The surface this antibody Fv covers on its target, a NIPSNAP family protein from Alphaproteobacteria, is made of β-strands, the helices beside them and several loops. It mixes charged side chains with aromatic and aliphatic ones.

Target sequence: MRYELRIYEPQEGRAEALRQRFEQHVLRIFPRHGIEVVGVFAPEPADGRLCYLTRFPDGAASEAAWARFNADAEWRDIKAASEREAGGPLMKAQSVTVLAALRPELALG

Starting VH and VL: VH: EVQLVESGGGLVKPGGSLKLSCAASGFIVSKKDMSWVRQSPEKRLEWVAEVKKYGGLKYYPDTLTGRFTISRDNAKNTLYLEMTSLRSEDTAMYYCASDVKNKNYWGQGTLVTVSA VL: DIVMTQSPSSLAVSVGEKVTMSCRSSQSLLLGEDGDNALAWFQQKPGQSPKMLIYWATYRESGVPDRFTGSGSGTDFTLTISSVQAEDLAVYYCKQDYKTPTFGGGTKLEIK

The two are predicted to dock like this:
Amino acid sequence: MRYELRIYEPQEGRAEALRQRFEQHVLRIFPRHGIEVVGVFAPEPADGRLCYLTRFPDGAASEAAWARFNADAEWRDIKAASEREAGGPLMKAQSVTVLAALRPELALG
Amino acid sequence: EVQLVESGGGLVKPGGSLKLSCAASGFIVSKKDMSWVRQSPEKRLEWVAEVKKYGGLKYYPDTLTGRFTISRDNAKNTLYLEMTSLRSEDTAMYYCASDVKNKNYWGQGTLVTVSA
Amino acid sequence: DIVMTQSPSSLAVSVGEKVTMSCRSSQSLLLGEDGDNALAWFQQKPGQSPKMLIYWATYRESGVPDRFTGSGSGTDFTLTISSVQAEDLAVYYCKQDYKTPTFGGGTKLEIK
Repeated sequence: MRYELRIYEPQEGRAEALRQRFEQHVLRIFPRHGIEVVGVFAPEPADGRLCYLTRFPDGAASEAAWARFNADAEWRDIKAASEREAGGPLMKAQSVTVLAALRPELALG
Repeated sequence: EVQLVESGGGLVKPGGSLKLSCAASGFIVSKKDMSWVRQSPEKRLEWVAEVKKYGGLKYYPDTLTGRFTISRDNAKNTLYLEMTSLRSEDTAMYYCASDVKNKNYWGQGTLVTVSA
Repeated sequence: DIVMTQSPSSLAVSVGEKVTMSCRSSQSLLLGEDGDNALAWFQQKPGQSPKMLIYWATYRESGVPDRFTGSGSGTDFTLTISSVQAEDLAVYYCKQDYKTPTFGGGTKLEIK
């Protein structure tokens, strides 16, 4: 079981737009492509960043799932529309940390 | 107007130390990610340090870890790079850089020369 | 570390000509979930500090002329200048920040 911790940093002034796009659209589209979200988080105190954890059977499954998501026509339209409205991309940066449970019984259920 | 002005460069012998400053205006340094980038005499660019606005986390290349320290003084609105155990390969123009209002800014640089 | 390779190392063109230069990374810079790539292009004119032209492979920085276009995805990226001007004399660098940031070796553009 492979986990991926992803952290999105918004462009200045675009944190709310980024969060809303994620919550209203991205989370709905993820299951279509086998992207299982285990949790969605924000730092405390809130600073505009968005953190979430995904889970996959292995790295090949992850790579394939993200490729399908990237090619999704509905997602491409939503991304383009949100960027036109904002005047540019909503994200400034993102990070991915690949994780595995220290032991099988400590994995998320 | 956003400005970044580096200072504190100079000639130093191998094994020596130097502390560079980057005075910022037009924004608050603690509210931005801030970076140091150097350019060798051969014109190669190398990232050397970053401090994140989020939690003040500091990052360095493995080759520089333990020798270079990035820091900031919020009262003076200034970013620093403290360099120790300097070597001839550290000779470079040192720039500070940041993104402010979704635009990338660099200072003019300060020259560090490490020579016997 | 991700190795960034630029080509050619230098080229010379006349004003008004189209210029294409290449940047290749040792691994994919595609961020995966939205199709953006962690690749930027910088211009450094003689005696000046670097200036960002393009970020995330294709987005033009504000104030950068339309003649500058970034393209490519994954490991292969191109900067195109559609009609070179005299003021475009510079060294052009690519940079990735998918991981620990690294720069390419640069492409020197000269005007005949």

All structures and binding effects described here are computed, not measured. Numbering runs sequentially along each chain; binder residues are marked VH or VL, and unmarked residues belong to the target. Each variant is built on and compared with the reference, the best design up to that point.

Variant VL Y59K has lower predicted affinity than the reference. In CDR-L2, VL Tyr59 hydrogen-bonds to Lys79 and Glu83 and lies against Glu83 and Pro89. The lysine variant cannot be placed reliably, but it plausibly suffers from losing the ring and bringing a positive charge near Lys79.

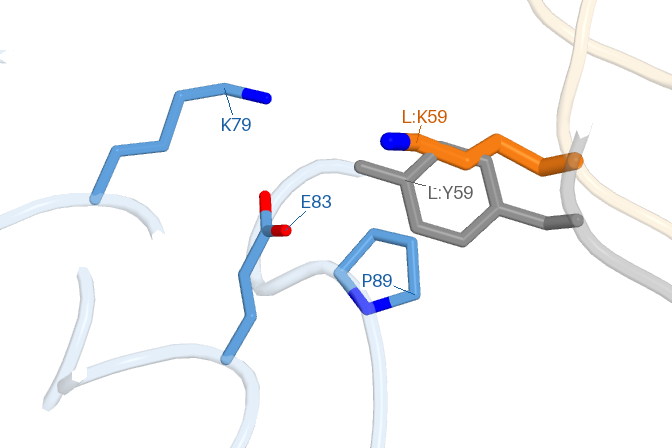
VL Y59K beside Lys79, Glu83 and Pro89, with the old side chain gray, the new one orange and target residues blue. Throughout, dashed lines are the polar contacts of just the one model drawn; only those that persist from model to model count as bonds in the text.

Where VL G35S and VL Y55F are made together, predicted affinity is roughly preserved. In CDR-L1, serine maintains the hydrogen bond to Asn70 that VL Gly35 makes through its backbone. At framework position 55, phenylalanine rests on Pro89 as tyrosine does. Both contacts survive, and the reference stays unchanged.

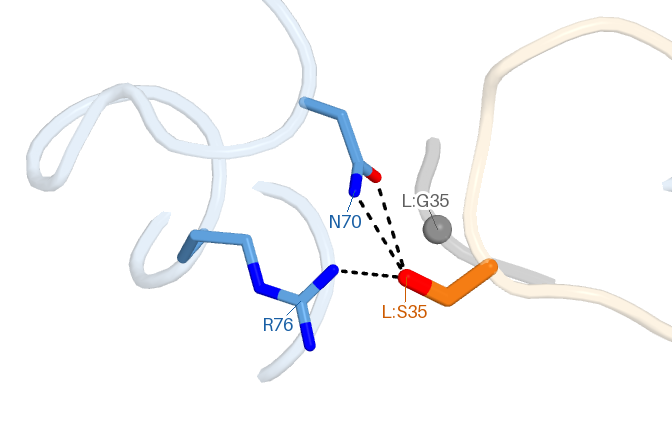
VL G35S with Asn70 and Arg76.

For predicted binding, VH N102L is detrimental. VH Asn102, in CDR-H3, fits against Gln11 and Glu12 and hydrogen-bonds to the Glu12 backbone. The variant's binding mode is uncertain, but leucine has a similar size and no amide, so the hydrogen bond is the likely loss.

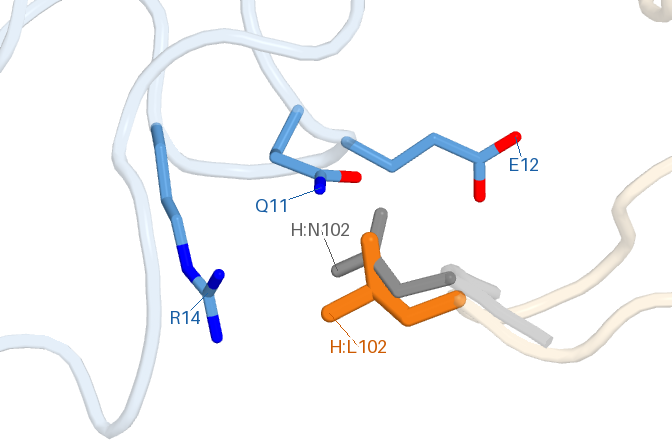
VH N102L, overlaid on the reference pose, with Gln11, Glu12 and Arg14.

As a variant of the reference, VH V100Y is a weaker predicted binder. VH Val100, also in CDR-H3, only grazes Glu12, and no dependable arrangement emerges with tyrosine. The contacts do not explain the loss, though a large ring may disturb the loop.

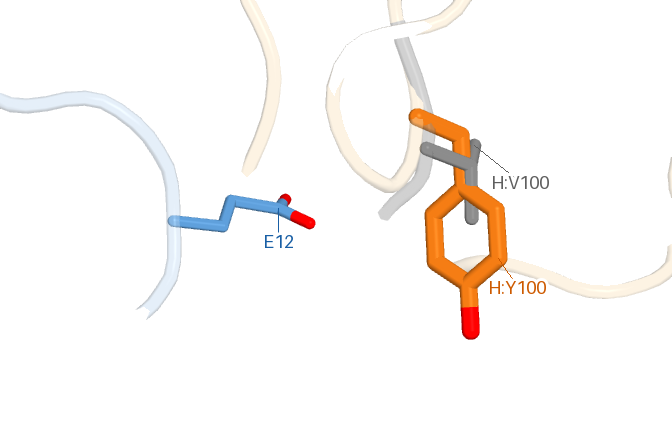
VH V100Y near Glu12.

If VL G32L is made, binding is predicted to be far better. The contacts hardly account for this, since glycine and leucine alike just brush the helical residues Trp66 and Asn70. Leucine may restrict the flexibility of CDR-L1 or offer the helix some nonpolar surface. This variant becomes the reference.

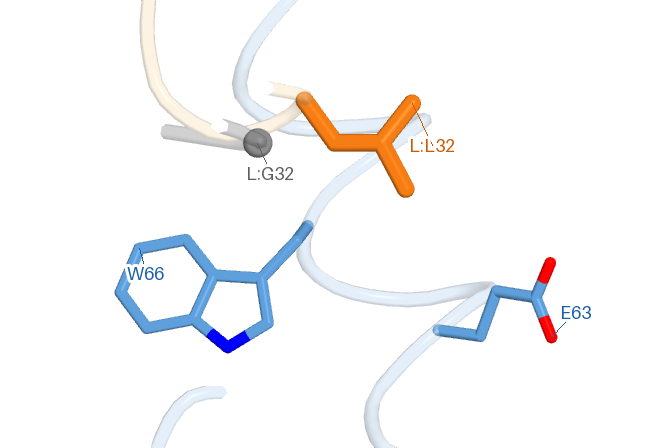
VL G32L with Glu63 and Trp66.

Variant VL D34G has about the same predicted affinity as the reference. VL Asp34 leans on Lys79, whereas glycine makes a backbone hydrogen bond to Asn70. One modest contact seems to substitute for another, and the aspartate is retained.

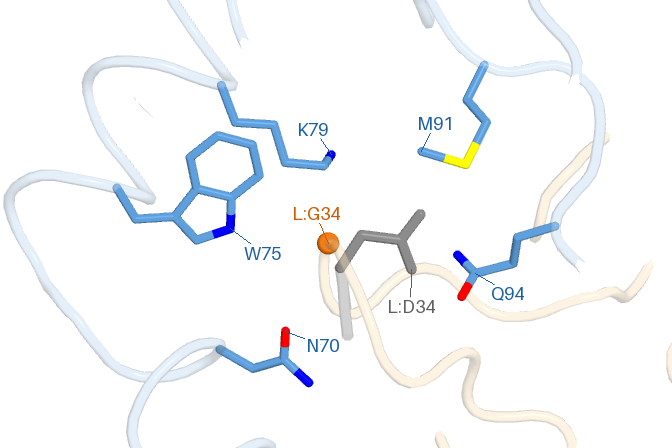
VL D34G among Asn70, Trp75, Lys79, Met91 and Gln94.

Where VH Y54R is made, predicted affinity drops. VH Tyr54, in CDR-H2, lies across Glu9, Asp47 and Arg49. Arginine forms salt bridges with both acids, and VH Asp33 no longer sits unfavorably close to Glu9. However, the new positive charge presses against Arg49. This mixed-charge patch apparently suits a broad, neutral ring better.

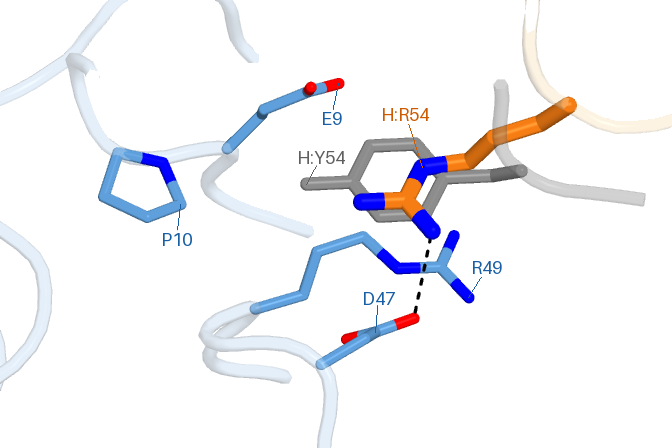
VH Y54R with Glu9, Pro10, Asp47 and Arg49.

For predicted binding, the pair VH G56D and VL L31W is beneficial. VH position 56, in CDR-H2, makes no consistent contact as either residue. In CDR-L1, tryptophan settles against the strand residue Gln94, which leucine scarcely reaches, while VL Asp34 leaves Lys79. The indole's larger surface is a plausible contributor, but the replacements are not tested separately. Both enter the reference.

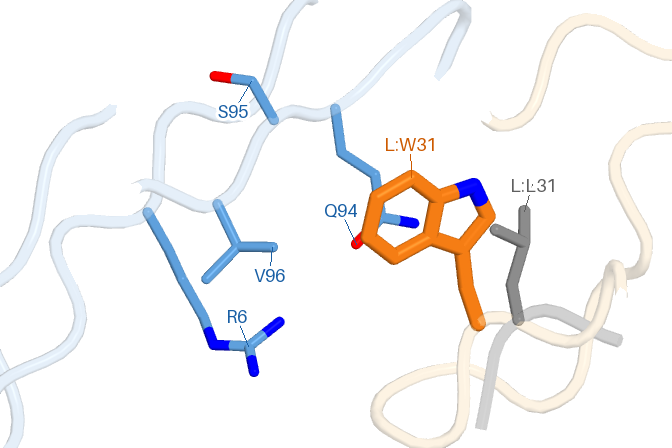
VL L31W with Arg6, Gln94, Ser95 and Val96.

As a variant of the reference, VH N102D is predicted to bind more weakly. Aspartate gains a salt bridge with Arg14 but loses the asparagine's fit against Gln11 and Glu12 and its hydrogen bond to the backbone. Like leucine, it has no side-chain donor, which suggests that this target loop needs one.

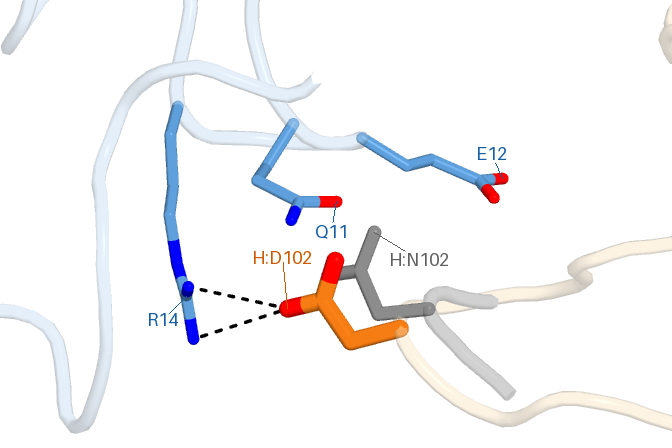
VH N102D with Gln11, Glu12 and Arg14.

If VL E33S is made, binding is expected to be better. VL Glu33 forms a salt bridge with Arg6 and touches Trp66 and Gln94. Serine gives up the bridge, stays against Trp66 and hydrogen-bonds to Gln94. VL Leu32 now nestles against Ala67 and Asn70, and VL Trp56 gains a hydrogen bond to the Met91 backbone. A neutral polar residue may let the loops seat more closely, and the serine is carried forward.

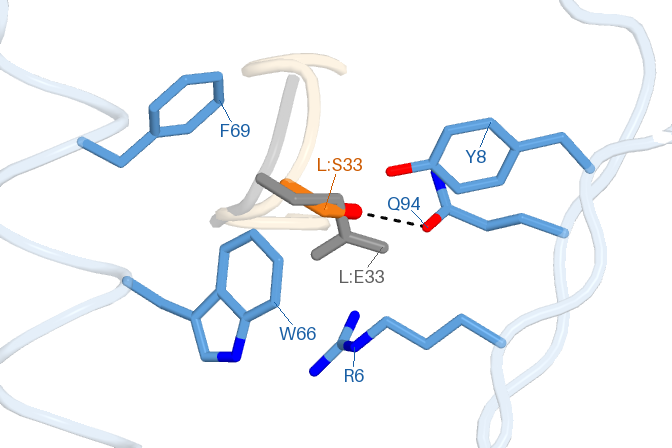
VL E33S among Arg6, Tyr8, Trp66, Phe69 and Gln94.

Variant VH K52Y has lower predicted affinity than the reference. In this reference, VH Lys52 of CDR-H2 forms a salt bridge with Glu9, for which tyrosine substitutes a hydrogen bond. The positive charge probably matters, especially with VH Asp33 near the same glutamate.

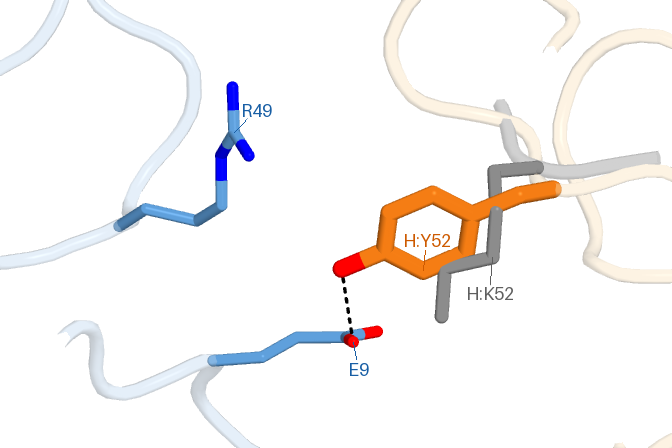
VH K52Y with Glu9 and Arg49.

Where VL D34H is made, modelled affinity falls. VL Asp34 now touches Met91 and hydrogen-bonds to Gln94. Histidine keeps Met91, reaches Tyr8 and hydrogen-bonds to Arg21, but lets go of Gln94. VL Trp56 also trades its hydrogen bond to the Met91 backbone for simple packing. Since glycine is tolerated in an earlier reference, the ring's bulk may be the trouble.

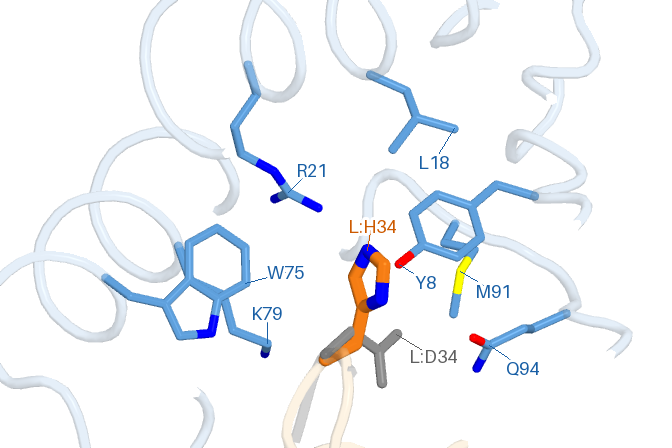
VL D34H with Tyr8, Arg21, Met91 and Gln94 among its neighbors.

For predicted binding, VH Y54H together with VL Y55W is strongly detrimental. Histidine hydrogen-bonds to Asp47 and still meets Arg49 but no longer covers Glu9; tryptophan stays on Pro89. The surrounding network rearranges: VH Lys53 takes over Glu9 from VH Lys52 and approaches the like-charged Lys92, which loses its salt bridge with VH Asp33 and its contact with VH Asp99. That disruption probably outweighs the added packing of VL Trp56 on Met91, though neither replacement can be blamed individually.

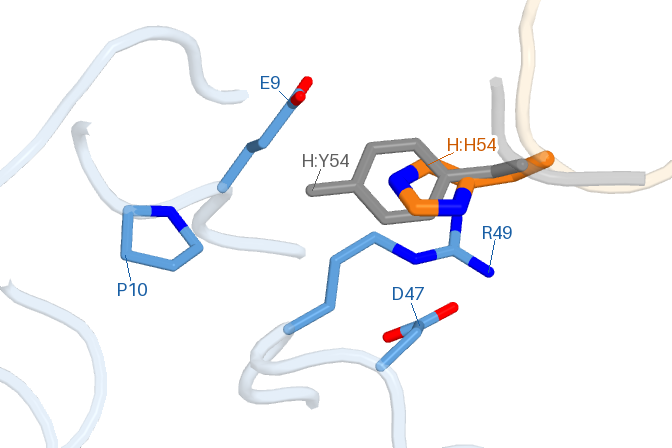
VH Y54H with Glu9, Pro10, Asp47 and Arg49.

As a variant of the reference, VL D36E with VL Y55L is a weaker predicted binder. Glutamate, in CDR-L1, keeps the aspartate's salt bridge to Lys79 and adds packing there, but remains close to the acidic Glu83. Leucine abandons Pro89 and only skims Gln11. Elsewhere, VL Ser33 gains contact with Arg6 and VL Leu32 leaves Ala67. Losing the ring over Pro89 could explain the drop, although the pair does not isolate it.

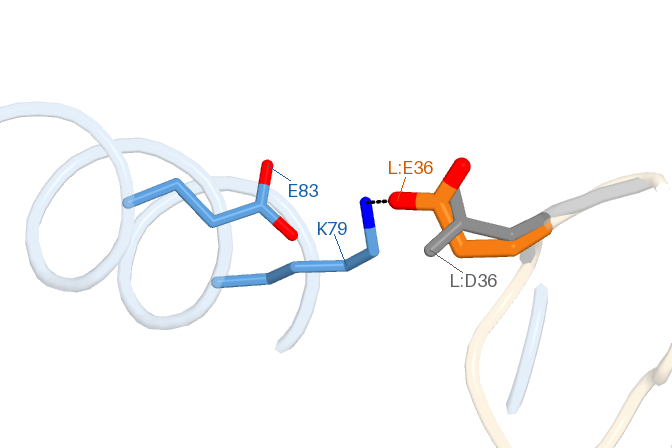
VL D36E with Lys79 and Glu83.

If VH K32Y and VL Y59H are made, binding is predicted to be poorer. In CDR-H1, tyrosine replaces the lysine's salt bridge to Glu12 with a hydrogen bond and packing. The shorter histidine keeps Pro89 but loses the hydrogen bond and close fit of VL Tyr59 to Glu83. Each alters the pairing with a target glutamate, and either could be responsible.

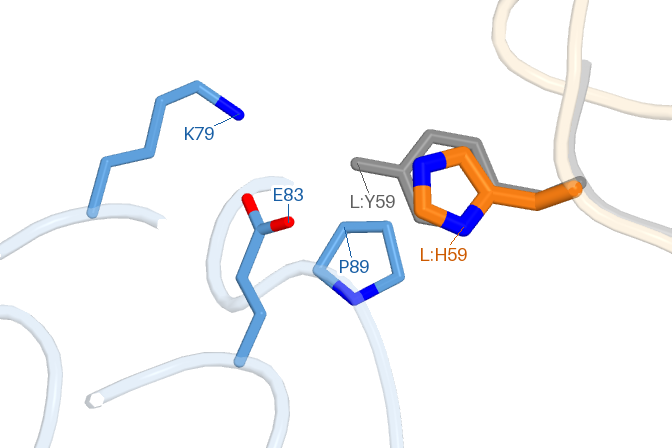
VL Y59H with Lys79, Glu83 and Pro89.

Variant VH D99F has much lower predicted affinity than the reference. VH Asp99, in CDR-H3, sits against Lys92. With phenylalanine the complex is too uncertain to interpret, but a bulky hydrophobic ring is probably a poor substitute for a small acid beside a lysine.

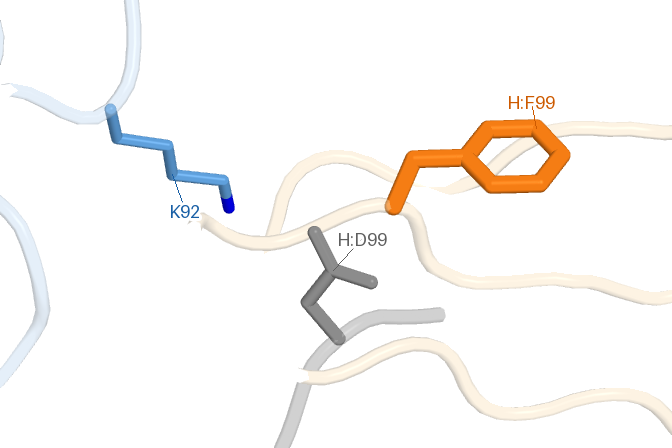
VH D99F, overlaid on the reference pose, with Lys92.

Where VL S33I is made, predicted affinity falls sharply. Isoleucine contacts Tyr8, Trp66 and Phe69, seemingly good partners, but cannot make the serine's hydrogen bond to Gln94. VL Leu32 comes away from Ala67 and Asn70, and VL Trp56 exchanges its hydrogen bond to the Met91 backbone for packing. The branched, nonpolar side chain appears to gain local contact at its neighbors' expense.

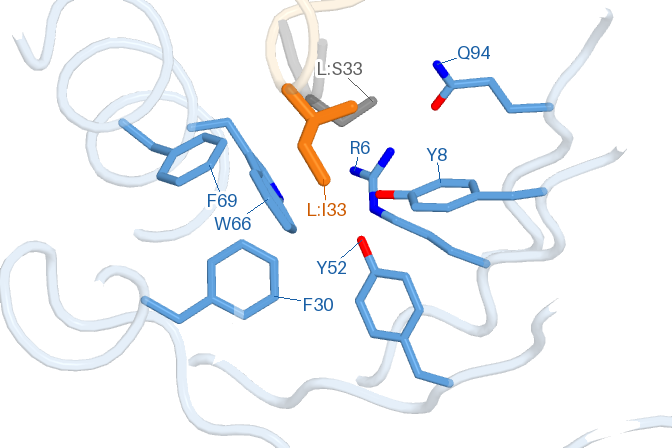
VL S33I with Arg6, Tyr8, Trp66, Phe69 and Gln94 among its neighbors.

For predicted binding, VL S33N is essentially neutral. Asparagine keeps the Trp66 contact and the Gln94 hydrogen bond, and also packs and hydrogen-bonds with Arg6 and Tyr8, without net benefit. It is about as large as isoleucine, so uncharged hydrogen bonding seems to matter more here than size alone. The reference keeps serine.

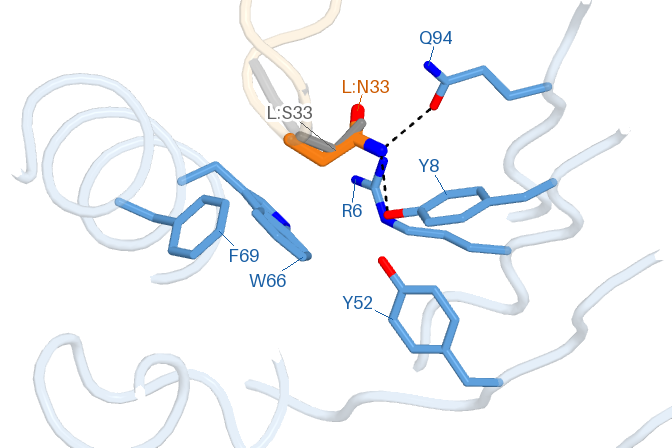
VL S33N with Arg6, Tyr8, Tyr52, Trp66, Phe69 and Gln94.

The best design overall carries VH G56D, VL L31W, VL G32L and VL E33S. Its interface is modelled with confidence, and it is predicted to bind far better than the starting design.

Final VH and VL: VH: EVQLVESGGGLVKPGGSLKLSCAASGFIVSKKDMSWVRQSPEKRLEWVAEVKKYGDLKYYPDTLTGRFTISRDNAKNTLYLEMTSLRSEDTAMYYCASDVKNKNYWGQGTLVTVSA VL: DIVMTQSPSSLAVSVGEKVTMSCRSSQSLLWLSDGDNALAWFQQKPGQSPKMLIYWATYRESGVPDRFTGSGSGTDFTLTISSVQAEDLAVYYCKQDYKTPTFGGGTKLEIK

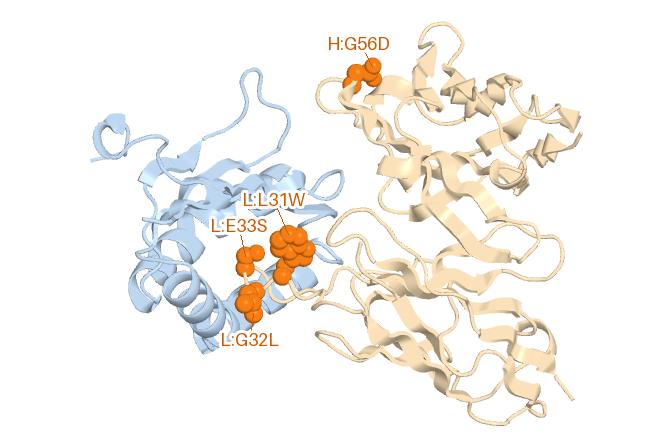
The whole final complex, with the target pale blue, the binder pale orange and side chains that differ from the start as orange spheres.

Against this target, the predictions favor a CDR-L1 fitted between strand and helix: leucine at VL 32 against Trp66, Ala67 and Asn70, and a neutral polar serine or asparagine at VL 33, bonded to Gln94. VL 34 does best small. Tryptophan at VL 31 covers Gln94 and Val96, though its benefit is seen only together with VH G56D.

On VH, they favor keeping lysine at 52 for Glu9, tyrosine at 54 over the mixed-charge patch, aspartate at 99 beside Lys92, and asparagine at 102 for the Glu12 backbone. Tyrosine at VL 59 suits Glu83 and Pro89. Evidence for lysine at VH 32 and a tyrosine or phenylalanine ring at VL 55 comes only from paired replacements.

The predictions argue against large rings at VH 99 and 100, a branched hydrophobe at VL 33, and new salt bridges bought at the cost of a well-fitted neutral side chain. On this surface, extra contacts appear to be worth little if the existing hydrogen bonds and neighboring packing do not survive.